Biochemist: Which surface of the target, a histidine triad (HIT) protein from Sutterellaceae, does this nanobody cover? I number each chain sequentially, with no antibody numbering scheme.

The target is: MSENCPLCALPAGQILWQDELVCVINPGENRIPGFTRVVLKKHIAEMSALSEKERIHVMNAVNAVETLMLRMMRPDKVNLASLGNMVPHLHWHVIPRWKNDPWFPDSVWSAARRSDNAADTKARQLLAEQFFKALPRALNAAFQ

The starting nanobody is: EVQLVESGGGLVQAGGSLRLSCVASGIILENSVLAWYRQPPGNERDWVATIHLDKSVYADSVKGRFTVSRDNAKNTLYLQMNSLEPEDTATYYCWDYFQRIWGQGTLVTVSS

Structural biologist: It lies mainly along a helical stretch from target A118 to Q130. There, A119, A123, L126 and L127 offer a nonpolar surface, bordered by the charged D120, K122, R124 and E129 and the polar Q130. The target's loop residues R74 and W98 complete the site. All the structures and outcomes here come from computation, not from experiment.

Biochemist: The starting design is our incumbent, the best so far. Where does F98Y, in the binder's CDR3, land relative to it?

Structural biologist: Far below it in predicted binding. Binder F98 rests against target R74 and L127, whereas the tyrosine variant cannot be placed reliably on the target. The swap adds only a hydroxyl, so one inference is that a polar group at the tip of this ring is poorly accommodated.

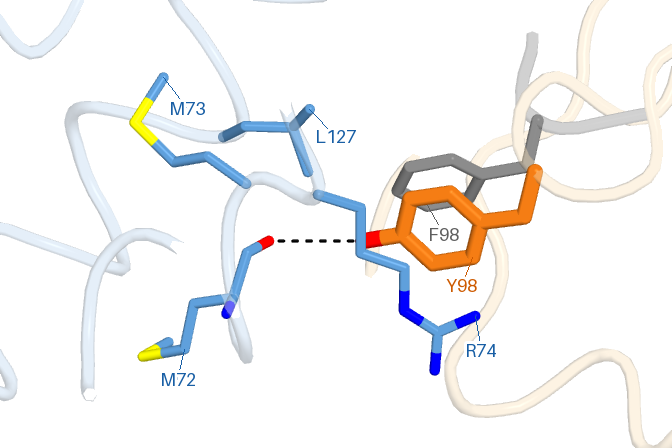
The binder's F98Y swap, with the old side chain in gray, the new one in orange and target M72, M73, R74 and L127 in blue. Each close-up shows one of several predicted models, with close polar atoms joined by dashes; only those that persist from model to model count as bonds in the text.

Biochemist: Does the nanobody bind better with F98W?

Structural biologist: No, it is predicted to bind about the same, so the incumbent stays. Tryptophan meets target R74 and L127 as phenylalanine does, although binder Y97 loses its hydrogen bond to the target's own W98. Since a larger ring fits, size alone is unlikely to explain the tyrosine result.

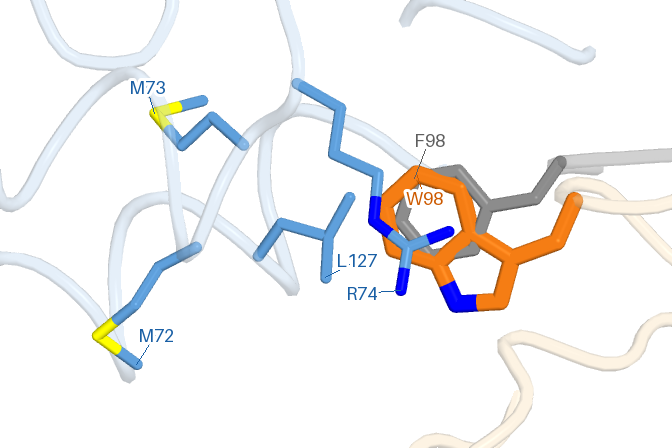
The binder's F98W swap beside target M72, M73, R74 and L127.

Biochemist: Is V57A, in CDR2, expected to keep, gain or lose binding?

Structural biologist: It is likely to lose binding. Binder V57 lies against target L126, and the alanine variant has no dependable bound arrangement. Removing two methyl groups plausibly leaves that leucine less well covered.

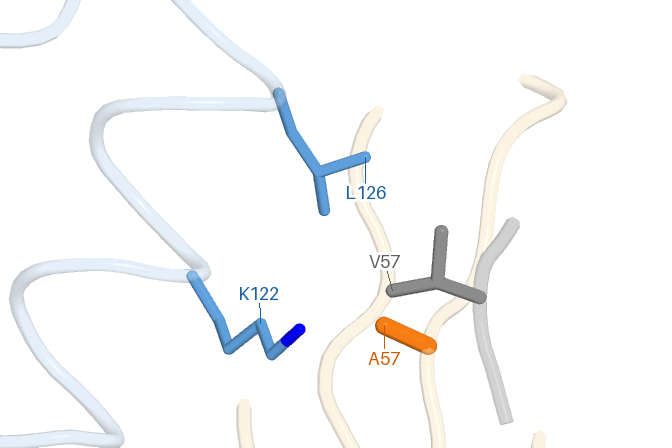
The binder's V57A swap with target K122 and L126.

Biochemist: Where does Y97D, in CDR3, stand against the incumbent?

Structural biologist: Far below it, by prediction. Binder Y97 hydrogen-bonds to target W98 and R124 while pressing against D120, A123 and L127. With aspartate, the binder's position becomes uncertain. I infer a cost from losing the broad ring, perhaps compounded by bringing a negative charge near target D120.

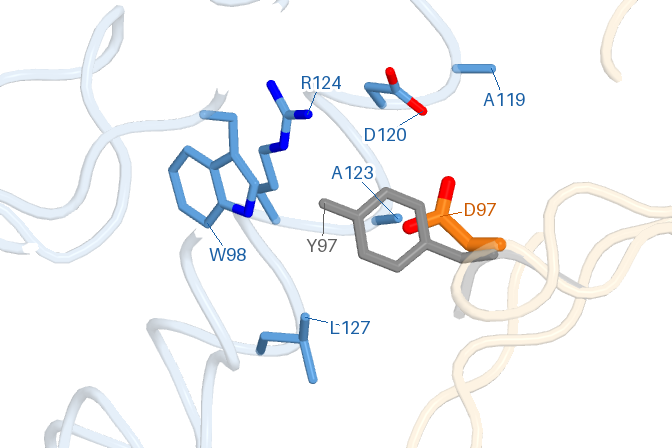
The Y97D variant laid onto the incumbent's pose, with target W98, D120, A123, R124 and L127.

Biochemist: Does R100A, in the same loop, improve binding?

Structural biologist: No, predicted binding is worse. Binder R100 forms a salt bridge with target D120 but also sits near the positive R124. Alanine removes both the attraction and the possible repulsion, and the outcome suggests that the arginine is helpful on balance. The variant's geometry is too uncertain to confirm why.

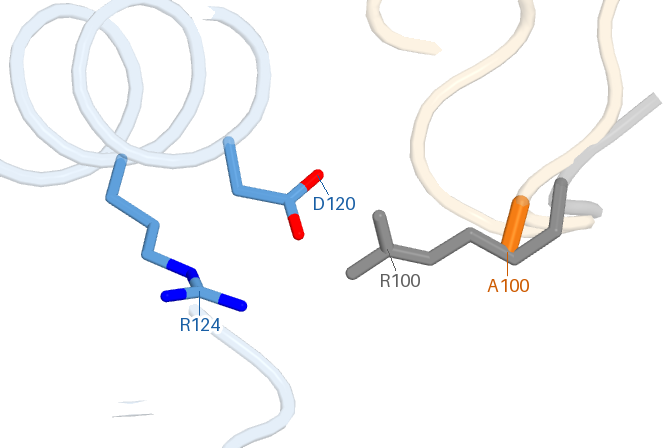
The binder's R100A swap near target D120 and R124.

Biochemist: Should we expect Y97S to keep, gain or lose binding?

Structural biologist: Expect a large loss. Serine keeps a hydroxyl, but it is too short to put it where tyrosine does, or to spread across target A123 and L127. No convincing complex emerges. Because serine is neutral, charge is probably not the whole explanation for the aspartate result.

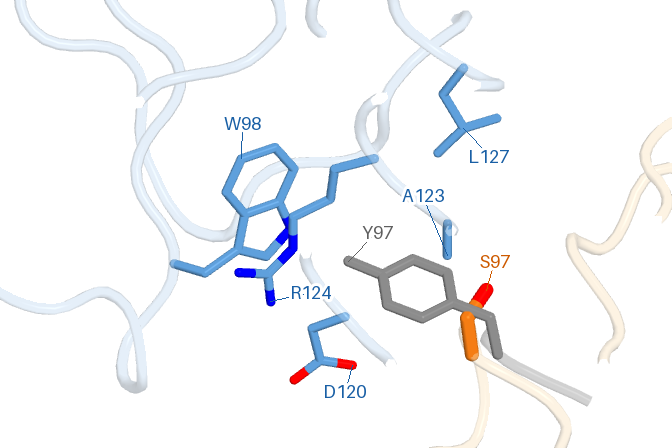
The binder's Y97S swap among target W98, D120, A123, R124 and L127.

Biochemist: Where does H52K, in CDR2, land?

Structural biologist: Far below the incumbent in modelled binding. Binder H52 sits against target L126 and L127, and the lysine variant finds no well-defined position. A compact, flat, often neutral ring may suit those leucines much better than a flexible chain whose charged end prefers water.

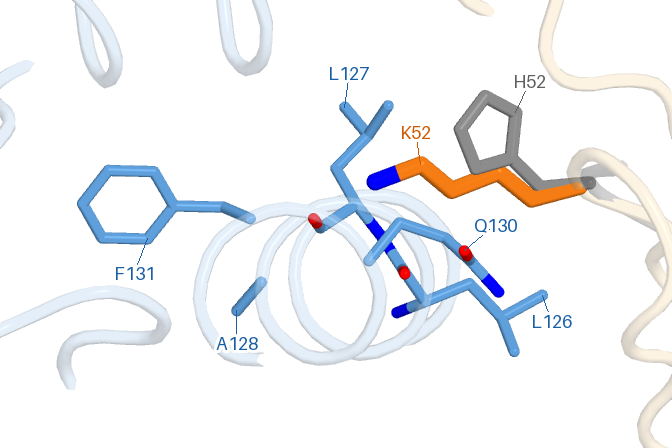
The H52K variant laid onto the incumbent's pose, with target L126, L127, A128, Q130 and F131.

Biochemist: Does the neighbouring swap L53F make it bind better?

Structural biologist: No, the prediction is about the same, and leucine stays. Either side chain leans on target Q130. The aromatic ring picks up no new partner, which may be why it makes little difference.

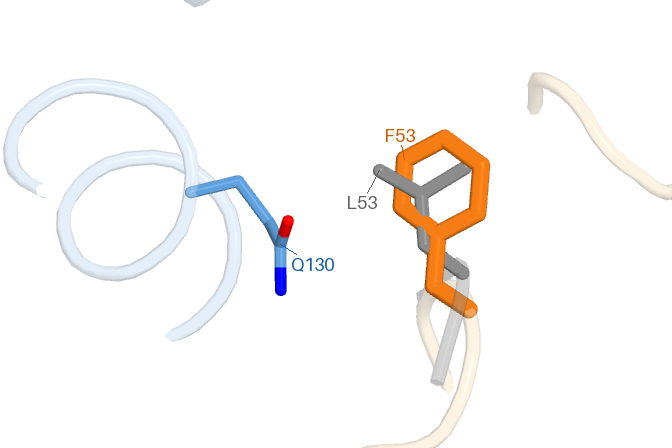
The binder's L53F swap next to target Q130.

Biochemist: Is Y97W expected to keep, gain or lose binding?

Structural biologist: It is likely to keep it, without displacing the incumbent. Tryptophan lies against target A123 and R124 but lacks tyrosine's hydrogen bonds and its contacts with D120 and L127. Elsewhere, binder V33 loses target A123, binder Y37 loses target A119, and binder R100 trades its salt bridge with target D120 for one with D76. A large aromatic ring may therefore matter more than the hydrogen bonds, although the new salt bridge could be compensating.

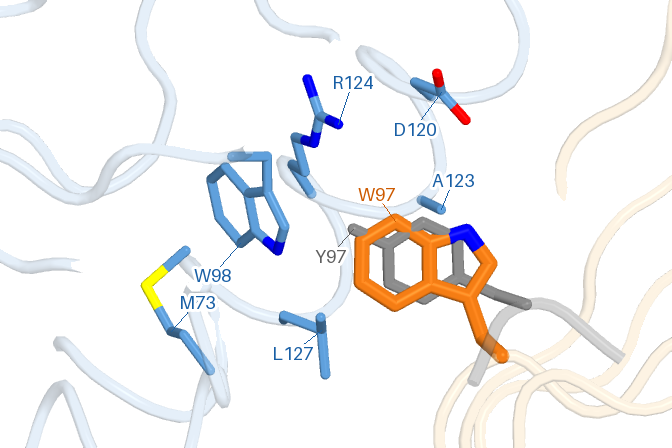
The binder's Y97W swap with target M73, W98, D120, A123, R124 and L127.

Biochemist: And where does Y97L come out?

Structural biologist: Far below the incumbent in the prediction. Tyrosine's contacts along the target helix give way to an unresolved binding arrangement. Leucine is hydrophobic, but shorter and branched, so nonpolar character alone seems insufficient. Taken together, the swaps at this position point to a need for a broad, flat ring.

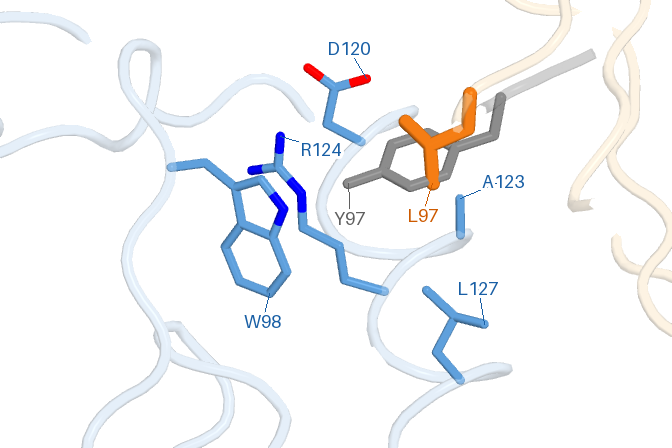
The binder's Y97L swap beside target W98, D120, A123, R124 and L127.

Biochemist: Does the nanobody bind better with H52D?

Structural biologist: No, it is predicted to bind far worse. The ring that covers target L126 and L127 is gone, and there is no trustworthy placement from which to read new contacts. Both charges fare badly here, which suggests that the trouble is the missing ring, or any full charge beside those leucines.

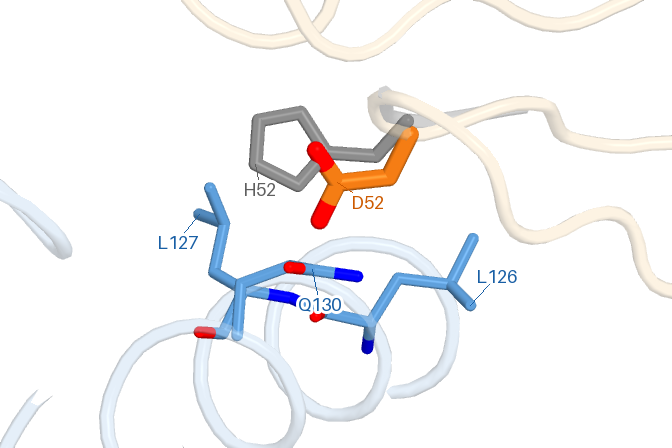
The H52D variant laid onto the incumbent's pose, with target L126, L127 and Q130.

Biochemist: Is I51V, also in CDR2, likely to keep, gain or lose binding?

Structural biologist: It is predicted to gain binding, and it becomes the incumbent. Binder I51 has no consistent contact with the target, and valine only grazes target L126. The smaller side chain might let CDR2 settle differently, but the contacts do not explain the gain.

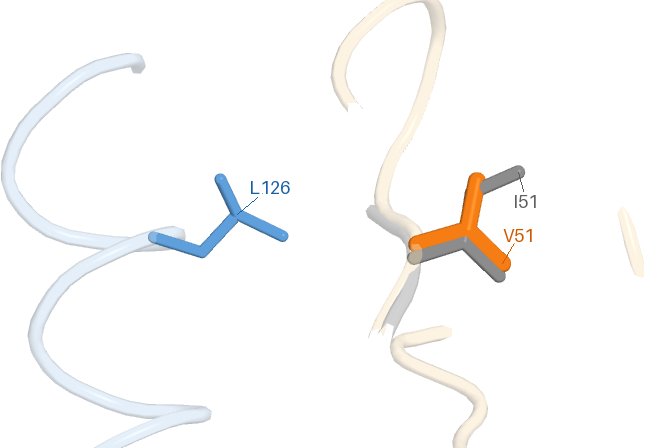
The binder's I51V swap with target L126.

Biochemist: With I51V carried forward, where does F98Y land?

Structural biologist: Far below the new incumbent in computed binding. Phenylalanine still contacts target R74 and L127 in that design, and tyrosine again leaves the binder without a reliable placement. The same result in both backgrounds strengthens the suspicion that the hydroxyl is poorly tolerated.

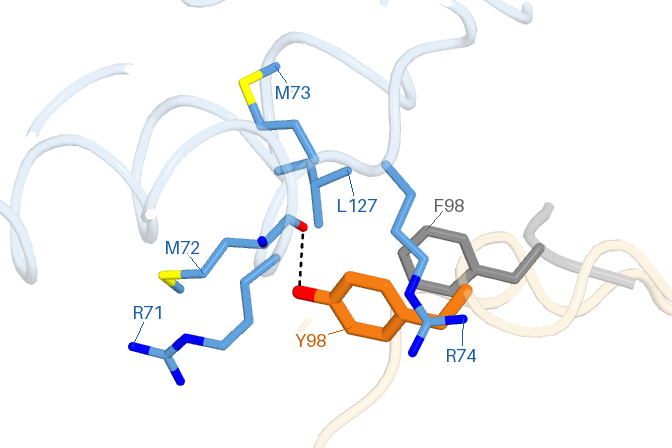
The binder's F98Y swap near target R71, M72, M73, R74 and L127.

Biochemist: Does adding K55D, in CDR2, to the I51V design improve binding?

Structural biologist: Yes, predicted binding is better, and I51V/K55D becomes the incumbent. Before the swap, binder K55 makes a salt bridge with target E129 but lies near the positive K133. Aspartate gives up that bridge, removes the like-charge pairing and hydrogen-bonds to target Q130. Binder H52 also gains hydrogen bonds to Q130, including one involving the backbone. Meanwhile, binder L53 loses its contact with Q130, and binder F98 loses target L127. The glutamine's amide can both donate and accept hydrogen bonds, so I infer that its new partners, perhaps with reduced repulsion, outweigh those losses.

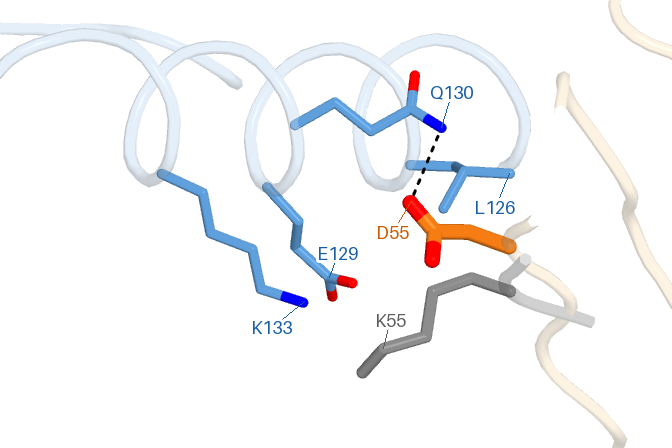
The binder's K55D swap with target L126, E129, Q130 and K133.

Biochemist: On that incumbent, is V57A expected to keep, gain or lose binding?

Structural biologist: It is expected to lose a great deal. Here binder V57 only brushes target L126 and E129, and alanine still brushes L126, so the direct change is small. However, binder H52 loses its hydrogen bonds to target Q130, which instead touches binder L53 and hydrogen-bonds to binder D54. Binder D55 also comes near the negative target E129, while binder R100 moves away from target R124. Valine may help hold CDR2 in position against the helix, a role that would fit the loss in both backgrounds.

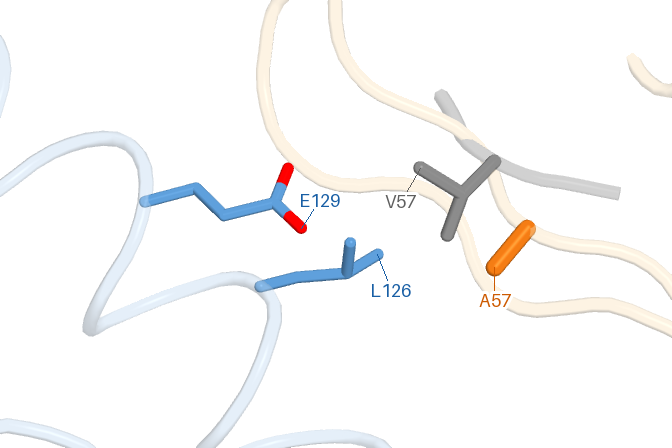
The binder's V57A swap beside target L126 and E129.

Biochemist: Which design is best overall?

Structural biologist: The I51V/K55D variant. It is predicted to bind far better than the starting nanobody, with moderate confidence in the modelled interface.

Its sequence is: EVQLVESGGGLVQAGGSLRLSCVASGIILENSVLAWYRQPPGNERDWVATVHLDDSVYADSVKGRFTVSRDNAKNTLYLQMNSLEPEDTATYYCWDYFQRIWGQGTLVTVSS

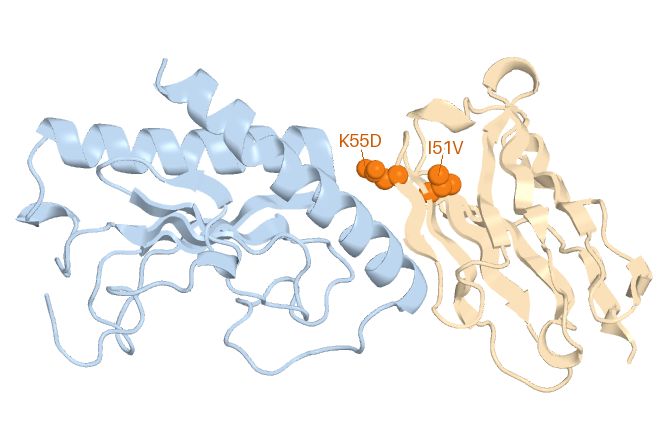
The whole final complex, with the target in pale blue, the binder in pale orange and the I51V/K55D side chains as orange spheres.

Biochemist: What does this target want from a binder?

Structural biologist: The predictions favor covering the helix's nonpolar face and pairing with its polar edges. Binder V33, Y37, W47, T50 and W95 together cover target A119, K122, A123, L126 and L127, although no swap tests them.

In CDR3, they favor a large aromatic at 97 against target A123 and R124, phenylalanine or tryptophan at 98 beside target R74, and arginine at 100 near target D120. In CDR2, they favor valine at 51 and 57, histidine at 52 over the target's leucines, and aspartate at 55, which joins that histidine in hydrogen bonding to target Q130. Position 53 accepts leucine or phenylalanine, at least in the starting background.

They disfavor aspartate, serine or leucine at 97, tyrosine at 98, lysine or aspartate at 52, and trimming 57 or 100 to alanine.